Engineer: What is the target, and where is its site?

Analyst: It is a DUF5655 domain-containing protein from unclassified Candidatus Bathyarchaeota. The site spans a helix, a loop and neighbouring strands. All structures and binding effects here are computed, not measured.

Engineer: The target sequence is: MRERLESLLERYSDIIASVEEFSLVERPGVAVLRLKLNLRDASTLYIREIWVRGRLEAYSYYRIVEGEVSEGWNNARHHPDIRTFPHHKHVGGRVEPLETPSLEAFLEAVRRALEDQAGEVRDRS

The starting binder, a nanobody, is: QVQLVESGGSLVQPGGSLRLSCAASGRTFLIKTMGWFRQAPGKEREFVAAIEWTGGTTNYADSAKGRFTLSRDNTKNTVYLQMNSLKPDDTAVYYCAAKNALRKHTGKYDADYWGQGTQVTVSS

This is the structural model for those sequences.
């Protein structure tokens, strides 16, 4: 698990400034990951995963911009009418379907969001 | 996957000053803590100073407090150790060291990356 995480974070090293917090607790058949990343735009990623017998049982991936939730992905069973239940994302106070729930897809979505922000700022300056 | 290169070691007179630098390269986002240790001939390696990469909190050994200042350049992944009021007892090889944020550390001297060392000699 740790080697795969290191390789994944390296692929996104262009947006990651530092790893602020990391916890990996491993027991037979269970792994619990908690990760807090500082991004180069000063936003923060909160990453939590629970693995049971090699399968991702629960996850929570949140990006916080200036103290506010910008986007959050999780599989908490609170939204039974979403097409991708239990998988969903929170964007702008709305709950939307989430087709590809993975940490890699989340990091890719964040990278794209940061690229769009950089283009927007440059255009307005 | 993180490389550390020290520079700035020299011969100085007692009471003099010296500035060491350590440049990090490679997977530098993995750095949690970066700092300095030293080892004099026939002695065990000892902690000198360290800085937390997030937040910038610094910690100093008692022997360094008030005389040594650790700082960092965020744009170059570099830390500097400013050493003032140098004494013959400060003569040692100074090693840059760093901790990987994704690894567990249980010991005071538990660092993941080490430089080659730079010699500091304080003598008349």
């Amino acid at each position: 698990m740790r080697e795969r995480l290191e390789s994944l974070l390296e692929r996104y090293s262009d947006i990651i400034a530092s790893v602020e917090e990391f916890s990996l607790v491993e027991r037979p058949g269970v792994a619990v990951l908690r990760l807090k990343l500082n991004l180069r735009d000063a936003s923060t990623l909160y990453i939590r995963e629970i693995w049971v017998r090699g399968r991702l049982e629960a996850y929570s991936y949140y990006r916080i911009v200036e103290g506010e939730v910008s986007e959050g992905w999780n599989n908490a069973r609170h939204h039974p009418d979403i097409r991708t239940f239990p998988h969903h994302k929170h964007v702008g106070g709305r709950v939307e379907p989430l087709e590809t729930p993975s940490l890699e897809a989340f990091l890719e979505a964040v990278r794209r969001a940061l690229e769009d922000q950089a283009g927007e700022v440059r255009d307005r300056s | 996957q993180v490389q550390l290169v020290e520079s700035g070691g020299s011969l100085v007179q007692p009471g003099g000053s010296l500035r060491l630098s350590c440049a990090a390269s490679g997977r530098t986002f993995l750095i949690k803590t970066m700092g300095w240790f030293r080892q004099a001939p026939g002695k065990e390696r000892e902690f000198v100073a360290a800085i937390e990469w997030t937040g910038g909190t610094t910690n100093y050994a008692d022997s360094a407090k008030g005389r040594f200042t650790l700082s960092r350049d965020n744009t170059k992944n570099t830390v500097y150790l400013q050493m003032n009021s140098l004494k013959p007892d400060d003569t040692a090889v100074y090693y840059c060291a760093a901790k990987n944020a994704l690894r567990k550390h249980t010991g005071k001297y538990d660092a993941d990356y080490w430089g080659q060392g730079t010699q500091v000699t304080v003598s008349s």

Numbering runs sequentially along each chain, with no antibody scheme. How do they meet?

Analyst: In the binder's CDR1, Arg27 forms a salt bridge with target Glu10, while Phe29 lies against Leu9, Glu10, Ser13 and Ile16. In CDR2, Thr54 meets target Glu20. In CDR3, Ala101 touches target Val19, and Leu102 contacts Glu6, Val19 and Phe22, with a backbone hydrogen bond to Arg2. This is our first working design, and every substitution is in the binder.

Engineer: T54P/A101S: keep or toss?

Analyst: Toss; predicted binding worsens. Ser101 still touches target Val19, but Pro54 loses threonine's contact with Glu20. That loss may matter, as may placing a polar serine beside valine.

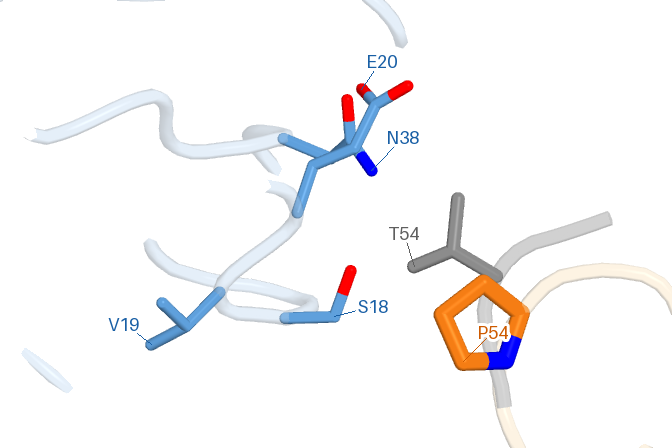
T54P near target Ser18, Val19 and Glu20, with the old side chain gray, the new one orange and target residues blue. Here and below, any dashes link polar atoms that lie close in one sampled model; the text follows the consensus of the predictions, so the two can differ.

Engineer: What does L102A/K104R do to binding strength?

Analyst: Predicted strength falls sharply, and the complex has no reliable pose. Lys104 only grazes the target, so the likelier cause is alanine being too short to replace leucine against target Val19 and Phe22.

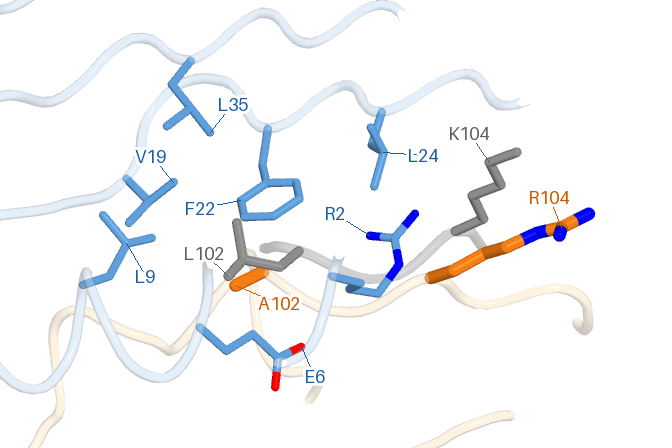
L102A/K104R near target Arg2, Val19, Phe22 and Leu24.

Engineer: Does F29S/T54R improve on the working design?

Analyst: No, predicted binding declines, and the binder's placement becomes uncertain. Serine probably cannot cover target Leu9 and Ile16 as the ring does. Arg54 could in principle pair with Glu20, but any benefit is insufficient.

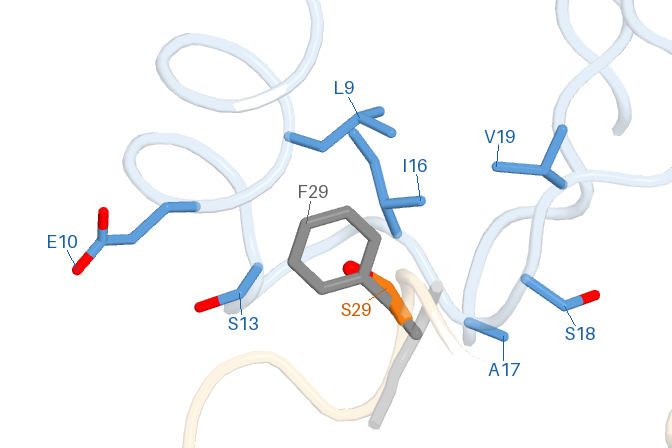
F29S near target Leu9, Ser13 and Ile16.

Engineer: Does F29L/T54V/L102N/K104L reduce the binder's hold?

Analyst: Yes, the predicted hold is greatly reduced, with no dependable pose. Polar asparagine seems ill suited to leucine's place beside target Phe22, though four simultaneous substitutions obscure the cause.

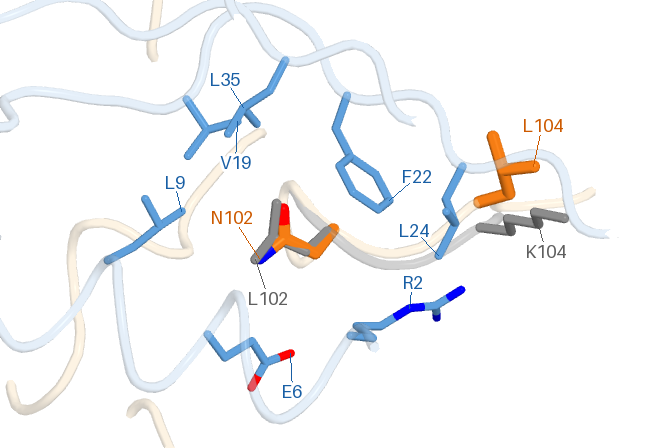
L102N/K104L, overlaid on the earlier design's pose, near target Val19, Phe22 and Leu24.

Engineer: Keep or toss F29Y/L102R?

Analyst: Toss; modelled binding is far worse, and the new contacts cannot be trusted. Tyrosine preserves the ring at 29, whereas Arg102 brings a charge to a largely hydrophobic patch near target Arg2, making it the stronger suspect.

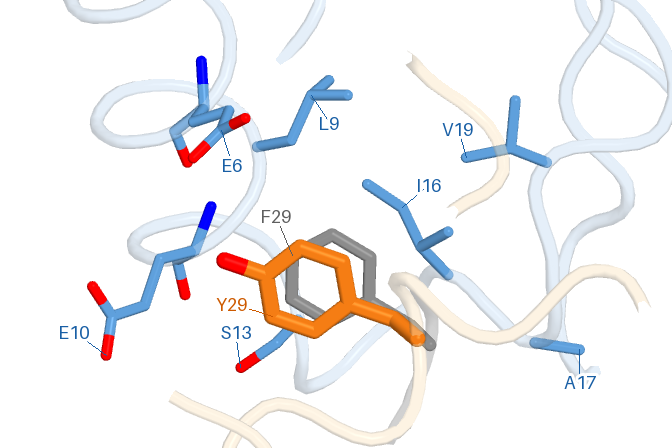
F29Y, overlaid on the earlier design's pose, near target Leu9, Glu10 and Ile16.

Engineer: What is the impact of F29Y/A101M?

Analyst: Predicted binding strength decreases, and the pose is unresolved. Methionine may crowd the spot where the small Ala101 meets target Val19, but its effect cannot be separated from tyrosine's.

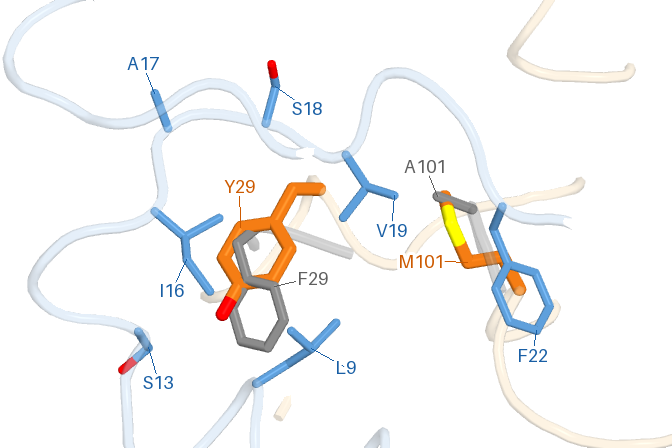
F29Y/A101M near target Leu9, Ile16 and Val19.

Engineer: Is binding improved with F29W/T54S/A101L/L102N?

Analyst: No, it is predicted to decline steeply, with no clear docking position. The variant adds bulk at 29 and 101 and removes the leucine beside target Phe22. Any of these could disturb the fit.

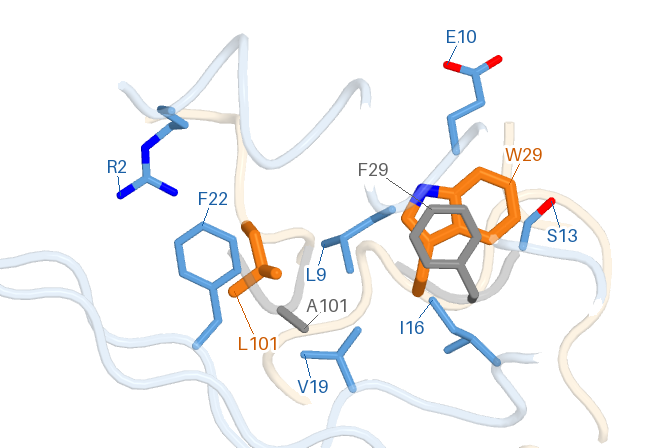
F29W/A101L near target Leu9, Ile16, Val19 and Phe22.

Engineer: Does R27G/F29D/T54I/R103F weaken the hold?

Analyst: Yes, the modelled hold is much weaker and the pose unreliable. Glycine cannot make Arg27's salt bridge to target Glu10, and aspartate replaces a hydrophobic ring with negative charge near that same glutamate. Both plausibly hurt.

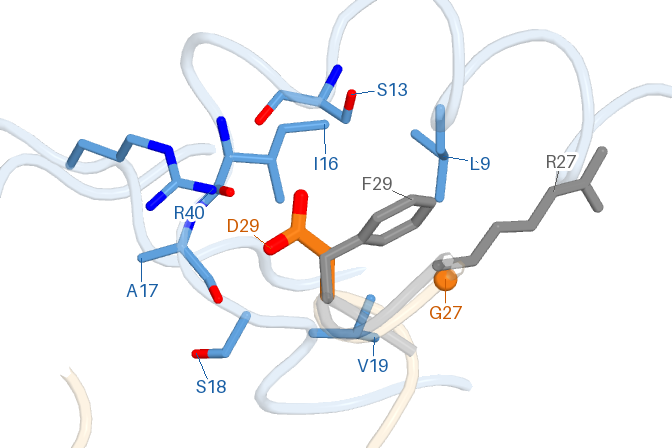
F29D/R27G, overlaid on the earlier design's pose, near target Leu9, Ser13 and Ile16.

Engineer: T54I/L102Y: keep or toss?

Analyst: Toss; predicted binding worsens greatly, leaving no credible pose. Tyrosine may be too large for leucine's place among target Glu6, Val19 and Phe22. Isoleucine also removes the hydroxyl beside Glu20.

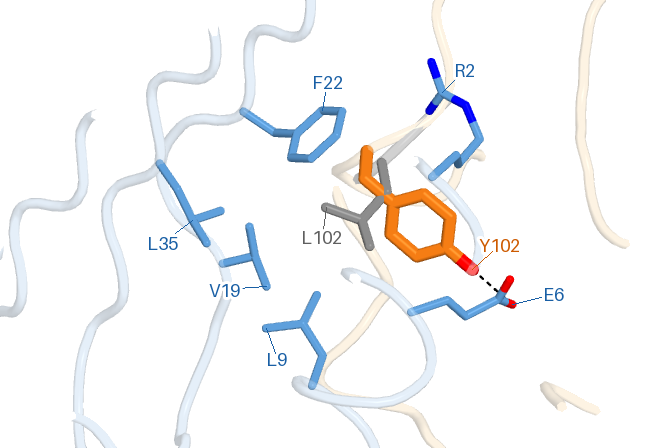
L102Y near target Glu6, Val19 and Phe22.

Engineer: How does F29L/K104R affect binding strength?

Analyst: Predicted strength is about the same, so the working design stays. Leu29 retains target Leu9, Ser13 and Ile16, trading Glu10 for Ala17. Arg104 makes no lasting contact, and Leu102 loses Val19. Both substitutions seem tolerable, which points toward position 102 in the earlier variants containing them.

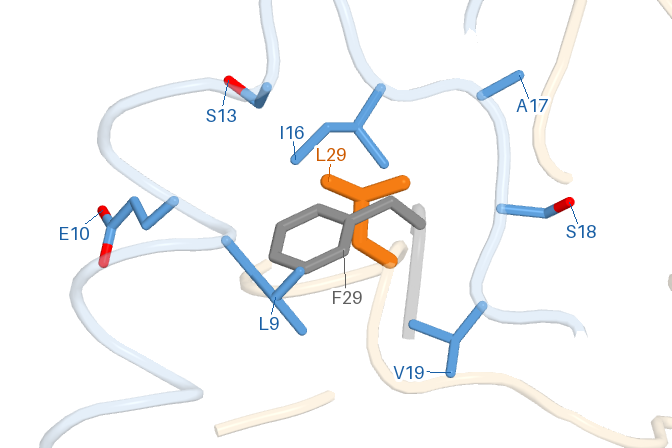
F29L near target Leu9, Ser13, Ile16 and Ala17.

Engineer: Does F29Y/T33S bind better than the working design?

Analyst: Yes, predicted binding improves, and both substitutions carry forward. Tyr29 rests against target Leu9 and Ser13, no longer against Glu10 and Ile16, and gains a backbone-to-backbone hydrogen bond with Val19. Position 33 has no steady contact before or after, though it could act indirectly. The earlier losses with F29Y may therefore reflect its partners.

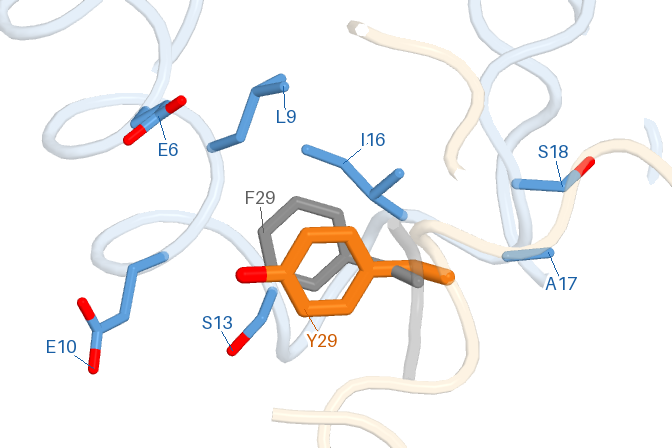
F29Y near target Leu9, Glu10, Ser13 and Ile16.

Engineer: Does W53R/T54F loosen the hold?

Analyst: No, the predicted hold becomes firmer, and this becomes the working design. Phe54 spans target Ser18 and Glu20, where threonine reaches only Glu20, so broader coverage of the strand may help. Arg53, like the tryptophan, only brushes the target. Tyr29 gains Ile16, while Leu102 loses Val19.

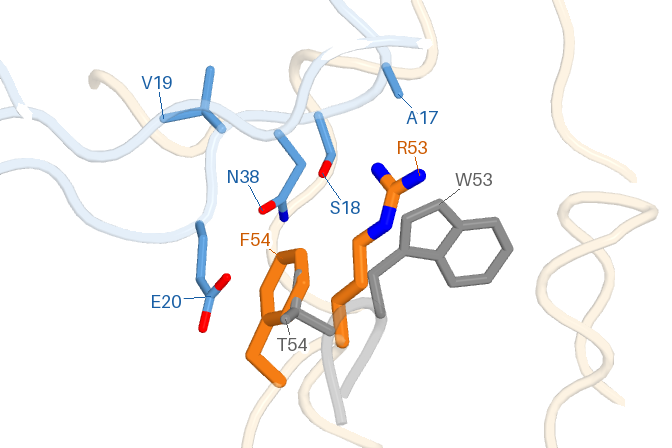
T54F/W53R near target Ala17, Ser18 and Glu20.

Engineer: Keep or toss R27K/R53G/L102P/R103A?

Analyst: Toss; computed binding is far worse, without a trustworthy pose. Proline lacks a backbone NH and restricts the loop, possibly disrupting Leu102's bond to target Arg2 and its contacts with Glu6, Leu9 and Phe22. Three arginines also go, including Glu10's partner.

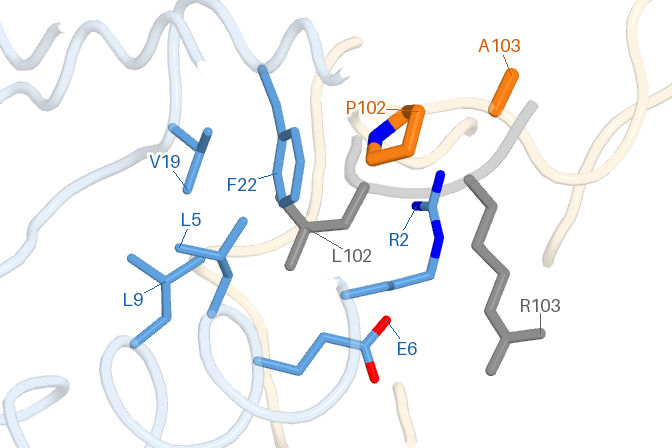
L102P/R103A near target Arg2, Glu6, Leu9 and Phe22.

Engineer: What is the effect of Y29F/R53K?

Analyst: Predicted binding strength decreases, which the contacts do not explain. Phe29 keeps tyrosine's contacts, including the backbone bond to target Val19. Lys53 still skims Ala17 and Ser18, and binder Arg103 even gains a salt bridge with Glu6.

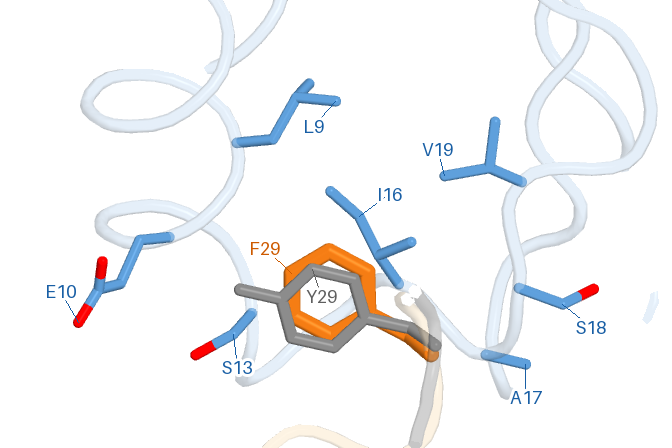
Y29F near target Leu9, Ser13, Ile16 and Val19.

Engineer: Is Y29K/K104Y an improvement?

Analyst: No, predicted binding declines severely, and the placement is uncertain. A charged lysine is probably a poor substitute for the ring against target Leu9 and Ile16, although Tyr104 may contribute.

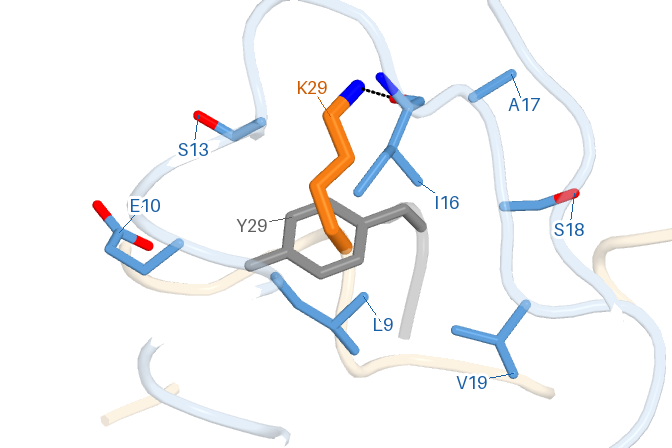
Y29K near target Leu9, Ser13 and Ile16.

Engineer: Does K99R/K104D/K108L/A111M reduce the hold?

Analyst: No, the modelled hold is firmer, and all four join the working design. None of these CDR3 residues steadily touches the target, and Lys104's faint contact with Arg2 and Leu24 disappears. Altered loop shape or charge might help, but direct contacts at these positions give no explanation.

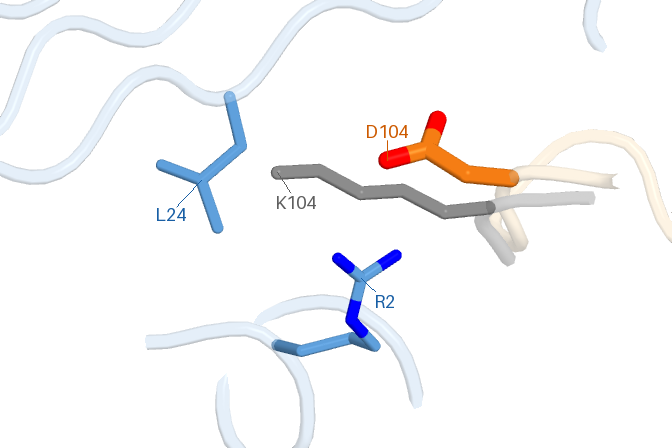
K104D near target Arg2 and Leu24.

Engineer: R53L/F54N/G107S/M111P: keep or toss?

Analyst: Toss; predicted binding is much worse. In the working design, Arg53 now hydrogen-bonds to the backbone of target Ala17, which leucine's side chain cannot do. Asn54 only skims the strand that phenylalanine covers, and Leu102 loses Glu6. Ser107 and Pro111 make no steady contact but might reshape CDR3.

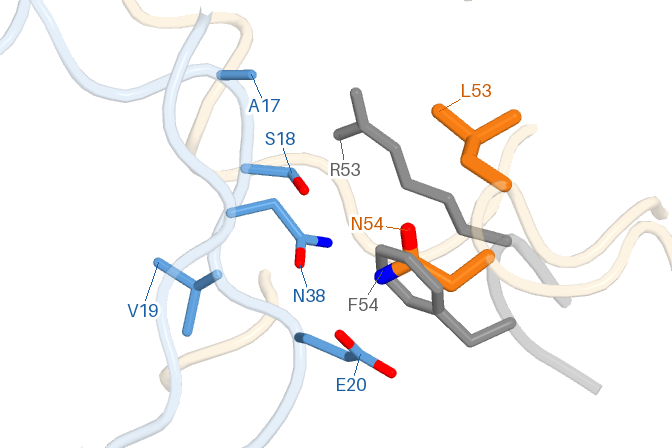
F54N/R53L near target Ala17, Ser18 and Glu20.

Engineer: Which design is best overall?

Analyst: The one carrying F29Y/T33S/W53R/T54F/K99R/K104D/K108L/A111M. It is predicted to bind far better than the start, with a confidently modelled interface. Its sequence is: QVQLVESGGSLVQPGGSLRLSCAASGRTYLIKSMGWFRQAPGKEREFVAAIERFGGTTNYADSAKGRFTLSRDNTKNTVYLQMNSLKPDDTAVYYCAARNALRDHTGLYDMDYWGQGTQVTVSS

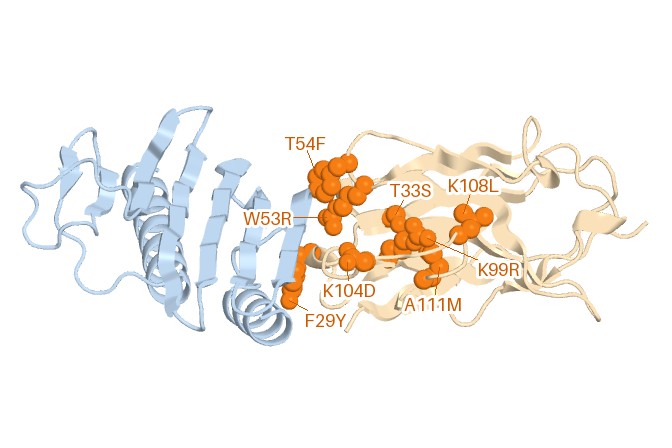
The whole final complex, with the target pale blue, the binder pale orange and side chains that differ from the start as orange spheres.

Engineer: What does this target want from a binder?

Analyst: The predictions favor leucine at binder position 102, against target Glu6, Leu9 and Phe22, with its backbone bonded to Arg2. Every variant replacing it fares far worse, though always alongside other substitutions. At 29 they favor a largely hydrophobic side chain over Leu9, Ser13 and Ile16. The final tyrosine also hydrogen-bonds to the backbones of Glu10 and Val19.

Around these, they favor Arg27 pairing with target Glu10, Arg53 reaching Ala17's backbone, Phe54 covering Ser18 and Glu20, and a small Ala101 beside Val19. They disfavor small polar or charged residues at 29, bulk at 101 and replacing Leu102. Since substitutions always come in groups, each of these preferences is an inference.